A surface that mixes oily side chains with exposed backbone poses a double problem: a binder must cover the hydrocarbon closely while replacing the hydrogen bonds that buried polar groups once made to water. Here that surface belongs to a DUF3237 domain-containing protein from unclassified Betaproteobacteria, and the binder is a nanobody. All structures and binding outcomes below are computer predictions, not measurements.

Target sequence: MTIQRGLKSVAVCATILFASLVQSAPTLEAIGTFKMDLQESSAIDNQAISGKFGGGTLTFSNGGGAVIETCVEDGYIKSSGIIDFNLRCFAKLDDGVAMLIRYTGLIKTGEGFWDRFLAGEVTGPGRSMDFWCNEMKMITTSEKYGWVNETMFIGEGANLSVPTADGPGIVHYELYALRH

Starting nanobody: QVQLVESGGGSVQAGGSLRLSCAASGSVSDIAALGWFRQAPGKEREGVAALHRILDTIYYANSVKGRFTVSLDNAKNTVYLQMNSLKPEDTALYYCAATKRFWLGMVDERDYDYWGQGTQVTVSA

Numbering runs sequentially along each chain rather than following an antibody scheme. The nanobody's CDR1 lies near target Asp45, CDR2 reaches from target Asn46 to the helix bearing Trp114 and Leu118, and CDR3 meets the target's Ser41 strand and Val162 loop. Each step alters the template, meaning the best design so far.

## Step 1: Position 55

Binder Leu55, which rests against target Trp114, changes to Trp. The substitution is computed to be unfavorable. No reliable binding geometry emerges, but an indole may be too bulky beside the helix.

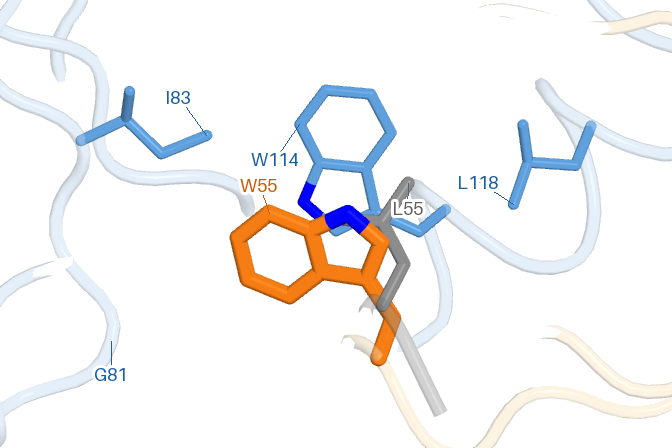
Leu55 to Trp, with the old side chain gray, the new one orange, and target residues including Ile83, Trp114 and Leu118 blue. In every panel, a dashed line is a polar contact in that particular model; the text counts only contacts that most of the models share.

## Step 2: Position 30

Asp30 to Lys reverses the charge of a binder residue that hydrogen-bonds to the backbone of target Asp45. This is computed to be unfavorable, and the nanobody's placement becomes uncertain. Lysine cannot accept a hydrogen bond as aspartate does, and its length may suit this spot poorly.

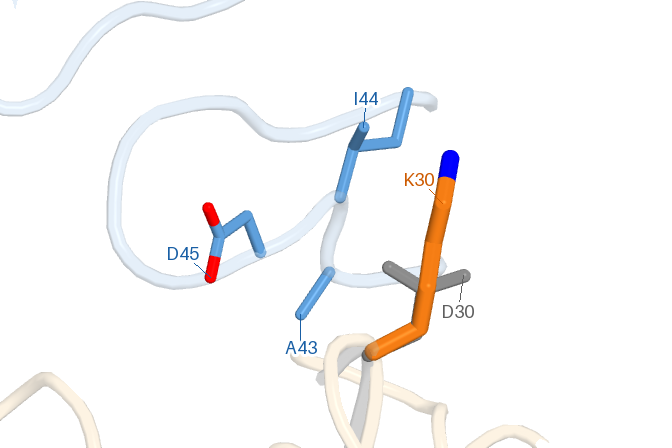
Asp30 to Lys, overlaid on the template's pose near target Ala43, Ile44 and Asp45.

## Step 3: Positions 32, 108 and 110

The binder takes Ala32 to Leu, Asp108 to Tyr and Arg110 to Ile. Ala32 grazes target Ala43, Asp108 skims target Pro163 and Thr164, and Arg110 leans on target Ala165. The set is computed to be unfavorable, with no dependable new contacts. Possibly the charged CDR3 residues suit this edge better than hydrophobic ones.

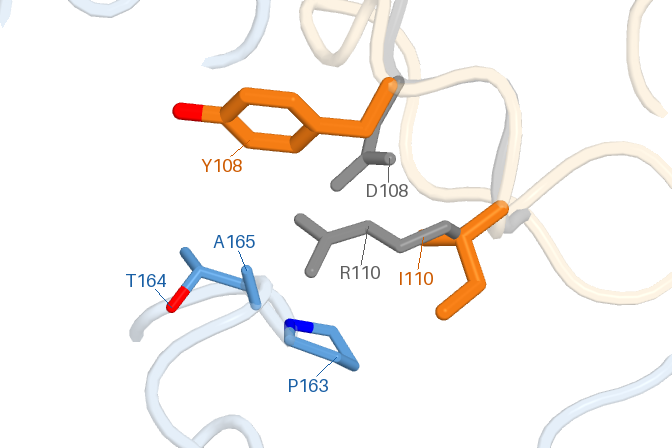
Asp108 to Tyr and Arg110 to Ile, overlaid on the template's pose beside target Pro163, Thr164 and Ala165.

## Step 4: Positions 102, 103 and 105

CDR3 receives Phe102 to Glu, Trp103 to Val and Gly105 to Ala. Phe102 covers target Ile49, Ile77 and Ile83, while Trp103 meets target Leu38, Ser41, Ile83, Trp114 and Leu160. Both hydrogen-bond through their backbones to Ser41, and Gly105 brushes target Val162 and Pro163.

Together they are computed to be unfavorable, leaving the complex poorly defined. Placing a carboxylate among isoleucines is a likely cost, since it sheds water without gaining a polar partner.

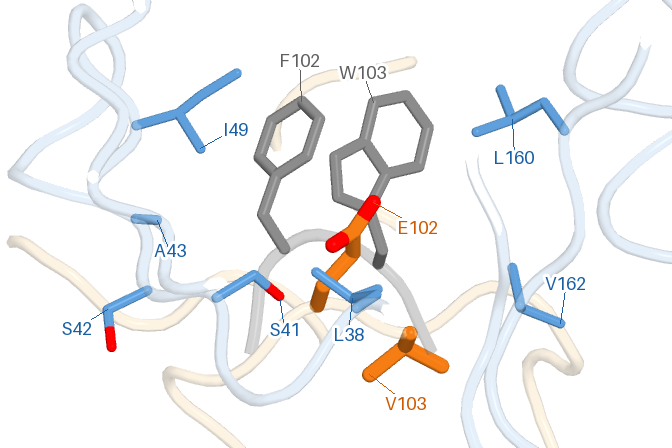
Phe102 to Glu and Trp103 to Val, superimposed on the template's pose near target Leu38, Ser41, Ile49 and Leu160.

## Step 5: Positions 54, 102 and 104

Next come binder Ile54 to Arg, Phe102 to His and Leu104 to Tyr. Ile54 sits against target Asn46 and Ile77, Phe102 covers the isoleucine patch, and Leu104 just reaches target Val162. The result is computed to be unfavorable and gives no trustworthy structure. Added polarity around target Ile77 may be responsible.

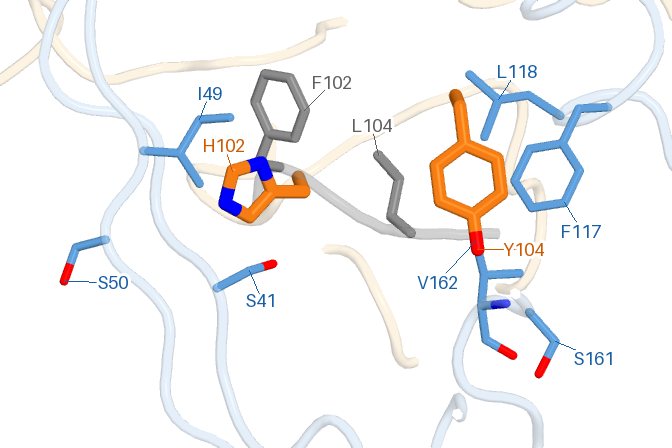
Phe102 to His and Leu104 to Tyr, overlaid on the template's pose near target Ser41, Ile49, Leu118 and Val162.

## Step 6: Position 54

Ile54 to Leu moves a methyl branch in the binder side chain facing target Asn46 and Ile77. It is computed to be favorable and enters the template. Leu54 keeps those partners and adds target Ala43. Because the residues are isomers, the gain probably comes from shape.

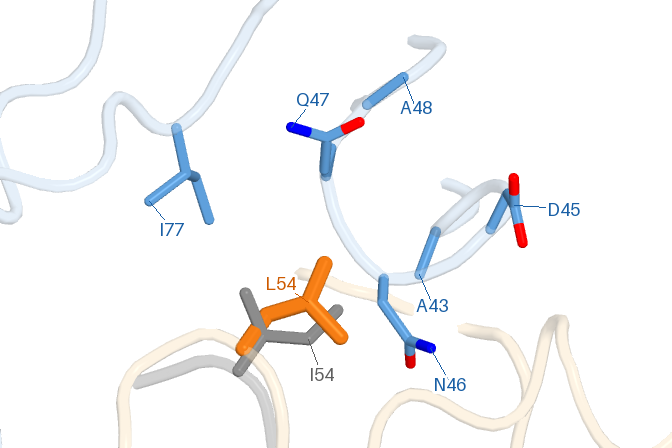
Ile54 to Leu among target Ala43, Asn46, Gln47 and Ile77.

## Step 7: Positions 54 and 105

Binder Leu54 to Glu is paired with Gly105 to Glu. The leucine contacts target Ala43, Asn46 and Ile77, and the glycine grazes target Val162. The pair is computed to be strongly unfavorable. Its contacts cannot be assigned, but both charges would probably face partly nonpolar surroundings.

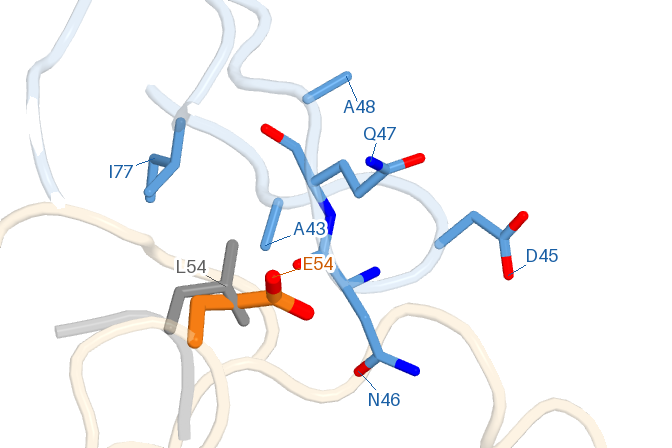
Leu54 to Glu, superimposed on the template's pose by target Ala43, Asn46 and Ile77.

## Step 8: Positions 53, 103 and 104

The binder substitutions are Arg53 to Asn, Trp103 to Ile and Leu104 to Trp. Arg53 hydrogen-bonds to target Asn46, Trp103 lies against target Leu38, Trp114, Leu160 and Val162, and Leu104 skims target Leu118 and Val162.

This combination is computed to be strongly unfavorable, with no settled arrangement. A lost hydrogen bond, branching near the backbone at 103 or crowding at 104 could each contribute.

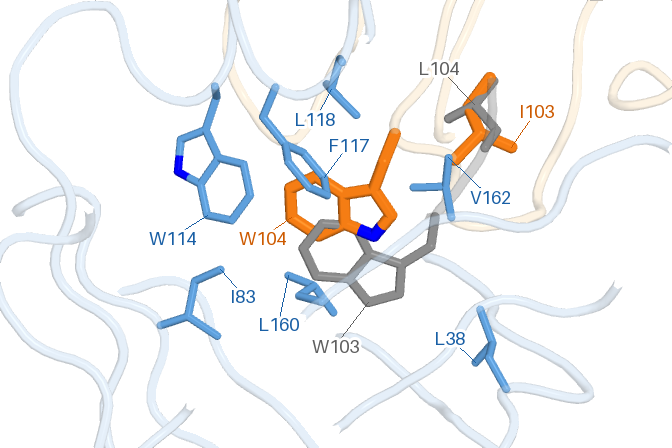
Trp103 to Ile and Leu104 to Trp, overlaid on the template's pose near target Leu38, Trp114, Leu118 and Val162.

## Step 9: Positions 30 and 105

Asp30 to Ser alters the binder residue bonded to the target's Asp45 backbone, while Gly105 to Leu adds a side chain where the binder only brushes target Val162. Computed to be favorable, both join the template.

Ser30 now rests on target Ile44, and Leu105 on target Val162 and Thr164. Elsewhere, binder Leu54 reaches target Gln47, and target Leu118 gains packing from binder Trp103 and a backbone-to-backbone hydrogen bond with binder Met106. Leucine may fill unused space and help seat CDR3, though its effect cannot be separated from the serine's.

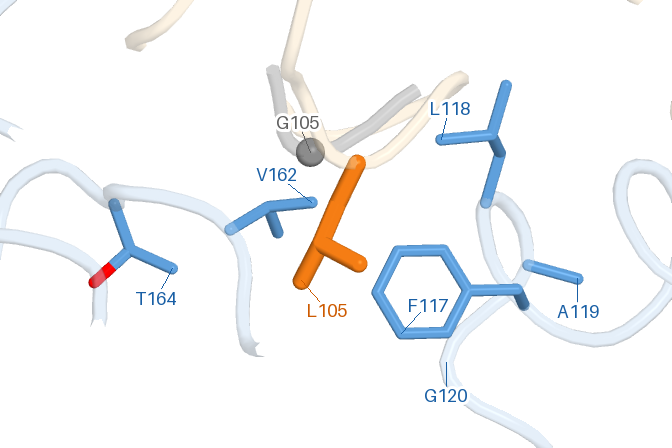
Gly105 to Leu near target Phe117, Leu118, Val162 and Thr164.

## Step 10: Positions 32, 101 and 102

Binder Ala32 to Pro accompanies Arg101 to Ala and Phe102 to Ser. Ala32 lightly touches target Ala43, as Arg101 does target Ser41 and Ser42. Phe102 hydrogen-bonds to Ser41 and covers target Ile49 and Ile77. The outcome is computed to be strongly unfavorable, and the binding mode is unresolved. Serine probably leaves the isoleucines uncovered, and proline may distort CDR1.

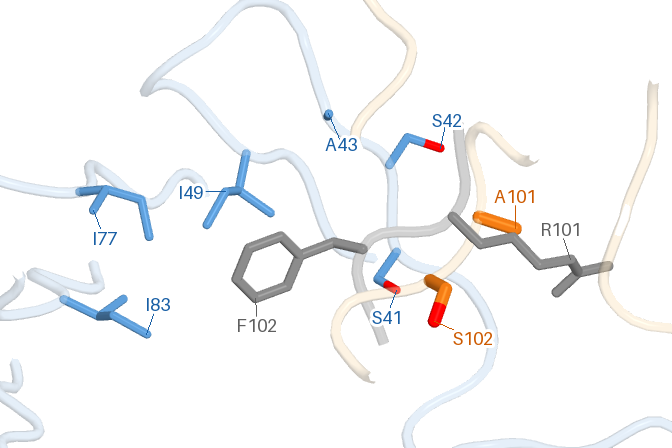
Phe102 to Ser and Arg101 to Ala, superimposed on the template's pose near target Ser41, Ser42, Ile49 and Ile77.

## Step 11: Positions 59, 100 and 104

This step makes binder Tyr59 to Phe, Lys100 to Glu and Leu104 to Ile. Tyr59 leans on target Ala119, Lys100 pairs its backbone with that of target Ala43, and Leu104 skirts target Leu118, Val162 and Pro163. The changes are computed to be unfavorable.

The Ala119 and Ala43 contacts survive, but binder Leu54 loses target Gln47 and binder Trp103 loses target Leu118. These shifts do not clearly explain the result.

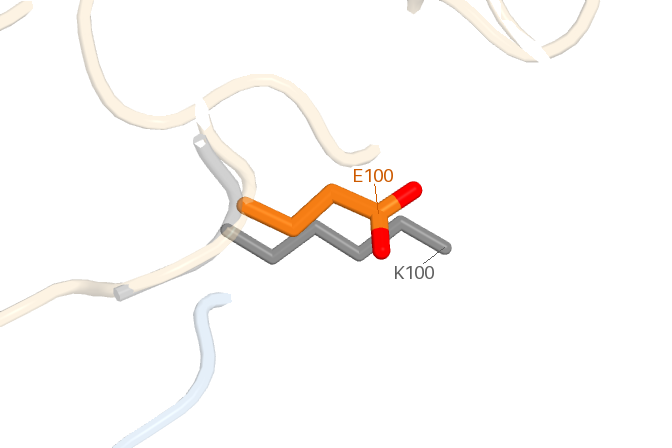
Lys100 to Glu, with no target residue close enough to be drawn.

## Step 12: Positions 29, 58 and 104

Ser29 to Asn, Ile58 to Thr and Leu104 to Gly all affect binder residues with glancing contacts: respectively, the target's Ile44 to Asn46 loop, its Asp115, and its Leu118, Val162 and Pro163. As a group, they are computed to be unfavorable.

Thr58 has no lasting partner. Binder Phe102 gains target Ile83, but binder Leu54 loses target Ala43 and Gln47, and binder Trp103 loses target Leu118. Glycine may loosen CDR3, although the cause is not isolated.

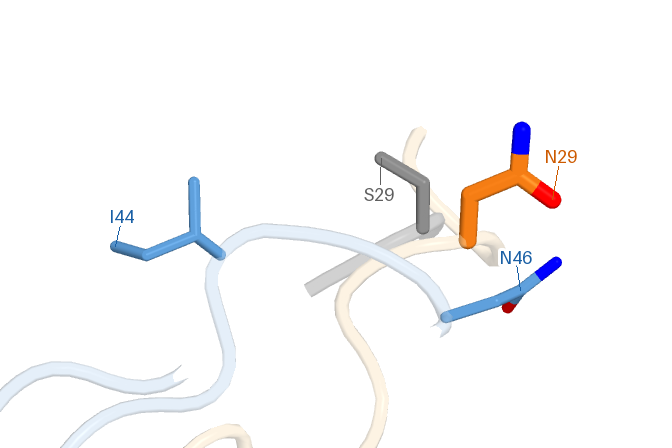
Ser29 to Asn beside target Ile44 and Asn46.

## Step 13: Positions 30, 104 and 111

The binder receives Ser30 to Tyr, Leu104 to Asp and Asp111 to Tyr. Ser30 sits on target Ile44, Leu104 grazes target Leu118, Val162 and Pro163, and Asp111 skims target Pro163 through Ala165. The variant is computed to be strongly unfavorable and cannot be placed reliably. Bulky tyrosines or a charge near nonpolar residues are plausible causes.

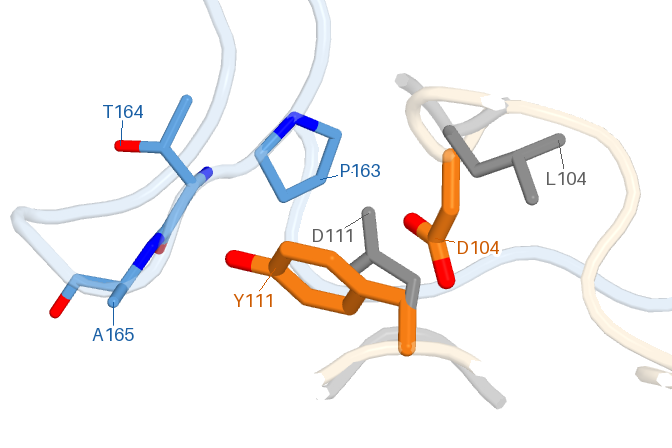
Asp111 to Tyr and Leu104 to Asp, with target Pro163, Thr164 and Ala165.

## Step 14: Positions 55, 101 and 102

Here binder Leu55 to Phe joins Arg101 to Lys and Phe102 to Met. Leu55 contacts target Trp114, Arg101 brushes target Ser41 and Ser42, and Phe102 covers target Ser41, Ile49 and Ile77. The set is computed to be unfavorable.

Phe55 adds target Ile77, Ile83 and Leu118, and Lys101 grazes only Ser41. Met102 gains Ser42 but misses Ile77, while binder Trp103 loses Leu118 and its hydrogen bond to Ser41. The new CDR2 packing may come at CDR3's expense.

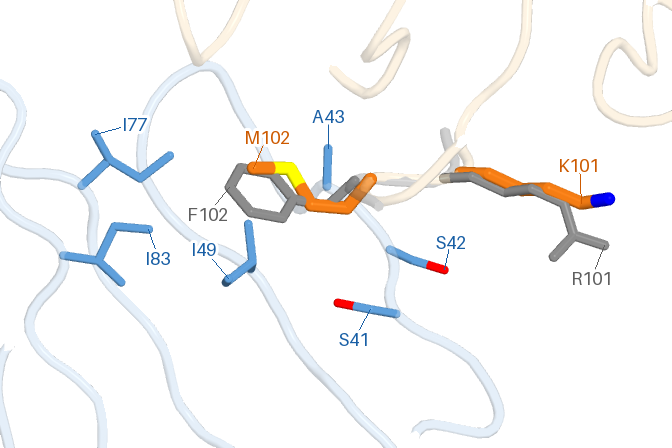
Phe102 to Met and Arg101 to Lys near target Ser41, Ser42, Ile49 and Ile77.

## Step 15: Positions 54, 100 and 102

The substitutions are binder Leu54 to Tyr, Lys100 to Gln and Phe102 to Trp. Leu54 nestles among target Ala43, Asn46, Gln47 and Ile77, Lys100 bonds to the Ala43 backbone, and Phe102 covers target Ser41, Ile49 and Ile77. They are computed to be strongly unfavorable, yielding no clear geometry. The enlarged side chains may compete for room around Ile77.

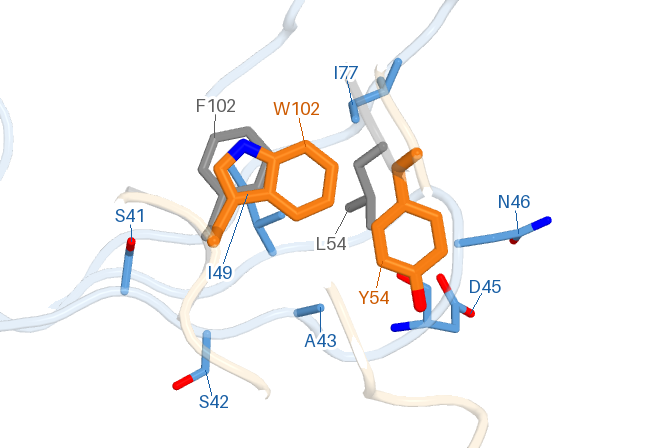
Phe102 to Trp and Leu54 to Tyr, with target Ser41, Asn46, Ile49 and Ile77.

## Step 16: Positions 29, 57 and 103

The binder takes Ser29 to Leu, Thr57 to Ala and Trp103 to Leu. Ser29 skims target Ile44 through Asn46, and Thr57 rests on target Trp114 and Asp115. Trp103 spans target Leu38, Ser41, Trp114, Phe117, Leu118, Val162 and Pro163, with a backbone hydrogen bond to Ser41. The combination is computed to be favorable, and all three are kept.

Leu29 grazes target Asp45 and Asn46, Ala57 keeps threonine's partners, and Leu103 retains packing against target Ser41, Trp114 and Val162. Binder Leu54 loses target Ala43 and Gln47. Reduced contact does not explain the gain, though smaller side chains at 57 and 103 might ease strain.

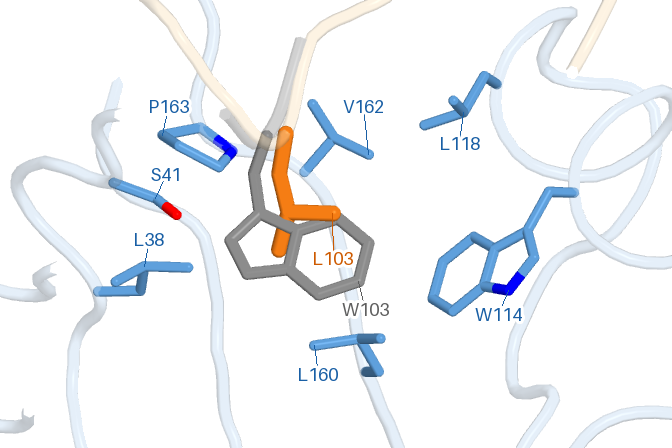
Trp103 to Leu among target Leu38, Ser41, Trp114, Leu118 and Val162.

## The resulting design

The best design comes from step 16 and carries Ser29 to Leu, Asp30 to Ser, Ile54 to Leu, Thr57 to Ala, Trp103 to Leu and Gly105 to Leu. Its binding is computed to be far more favorable than the starting nanobody's, with a confidently modelled interface.

Final sequence: QVQLVESGGGSVQAGGSLRLSCAASGSVLSIAALGWFRQAPGKEREGVAALHRLLDAIYYANSVKGRFTVSLDNAKNTVYLQMNSLKPEDTALYYCAATKRFLLLMVDERDYDYWGQGTQVTVSA

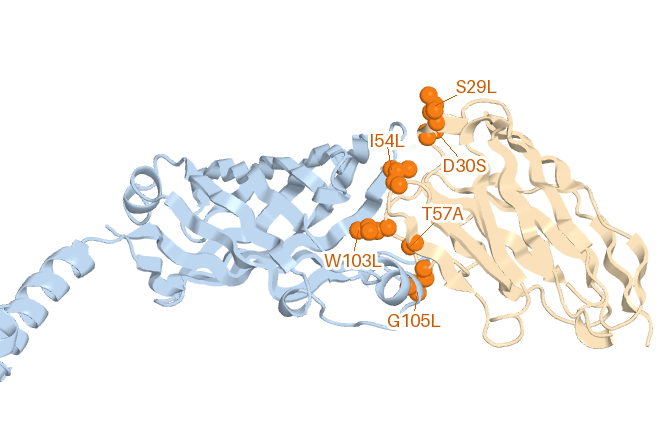
The final complex, with the target pale blue, the binder pale orange and side chains that differ from the start as orange spheres.

## What this target wants

The predictions favor well-fitted hydrophobic side chains framed by backbone hydrogen bonds. Binder Phe102 covers target Ile49, Ile77 and Ile83, and every variant replacing it fares worse, although none changes it alone. Leucine is favored at binder position 54, the only gain traced to a single substitution. Leu103, Leu105, Ser30 and Ala57 have support only in combinations.

Along the target's helix, binder Leu55 and Ala57 meet Trp114, binder His52 and Met106 meet Leu118, and binder Tyr59 meets Ala119. The backbones of binder Ile58, Lys100, Phe102 and Met106 hydrogen-bond to target Asp115, Ala43, Ser41 and Leu118, respectively, and binder Arg110 forms a salt bridge with target Asp166.

The predictions favor preserving this framework and avoiding Lys at binder position 30 and Trp at 55. More tentatively, they disfavor charged or oversized side chains at 54 and 102, and acidic ones at 104 and 105.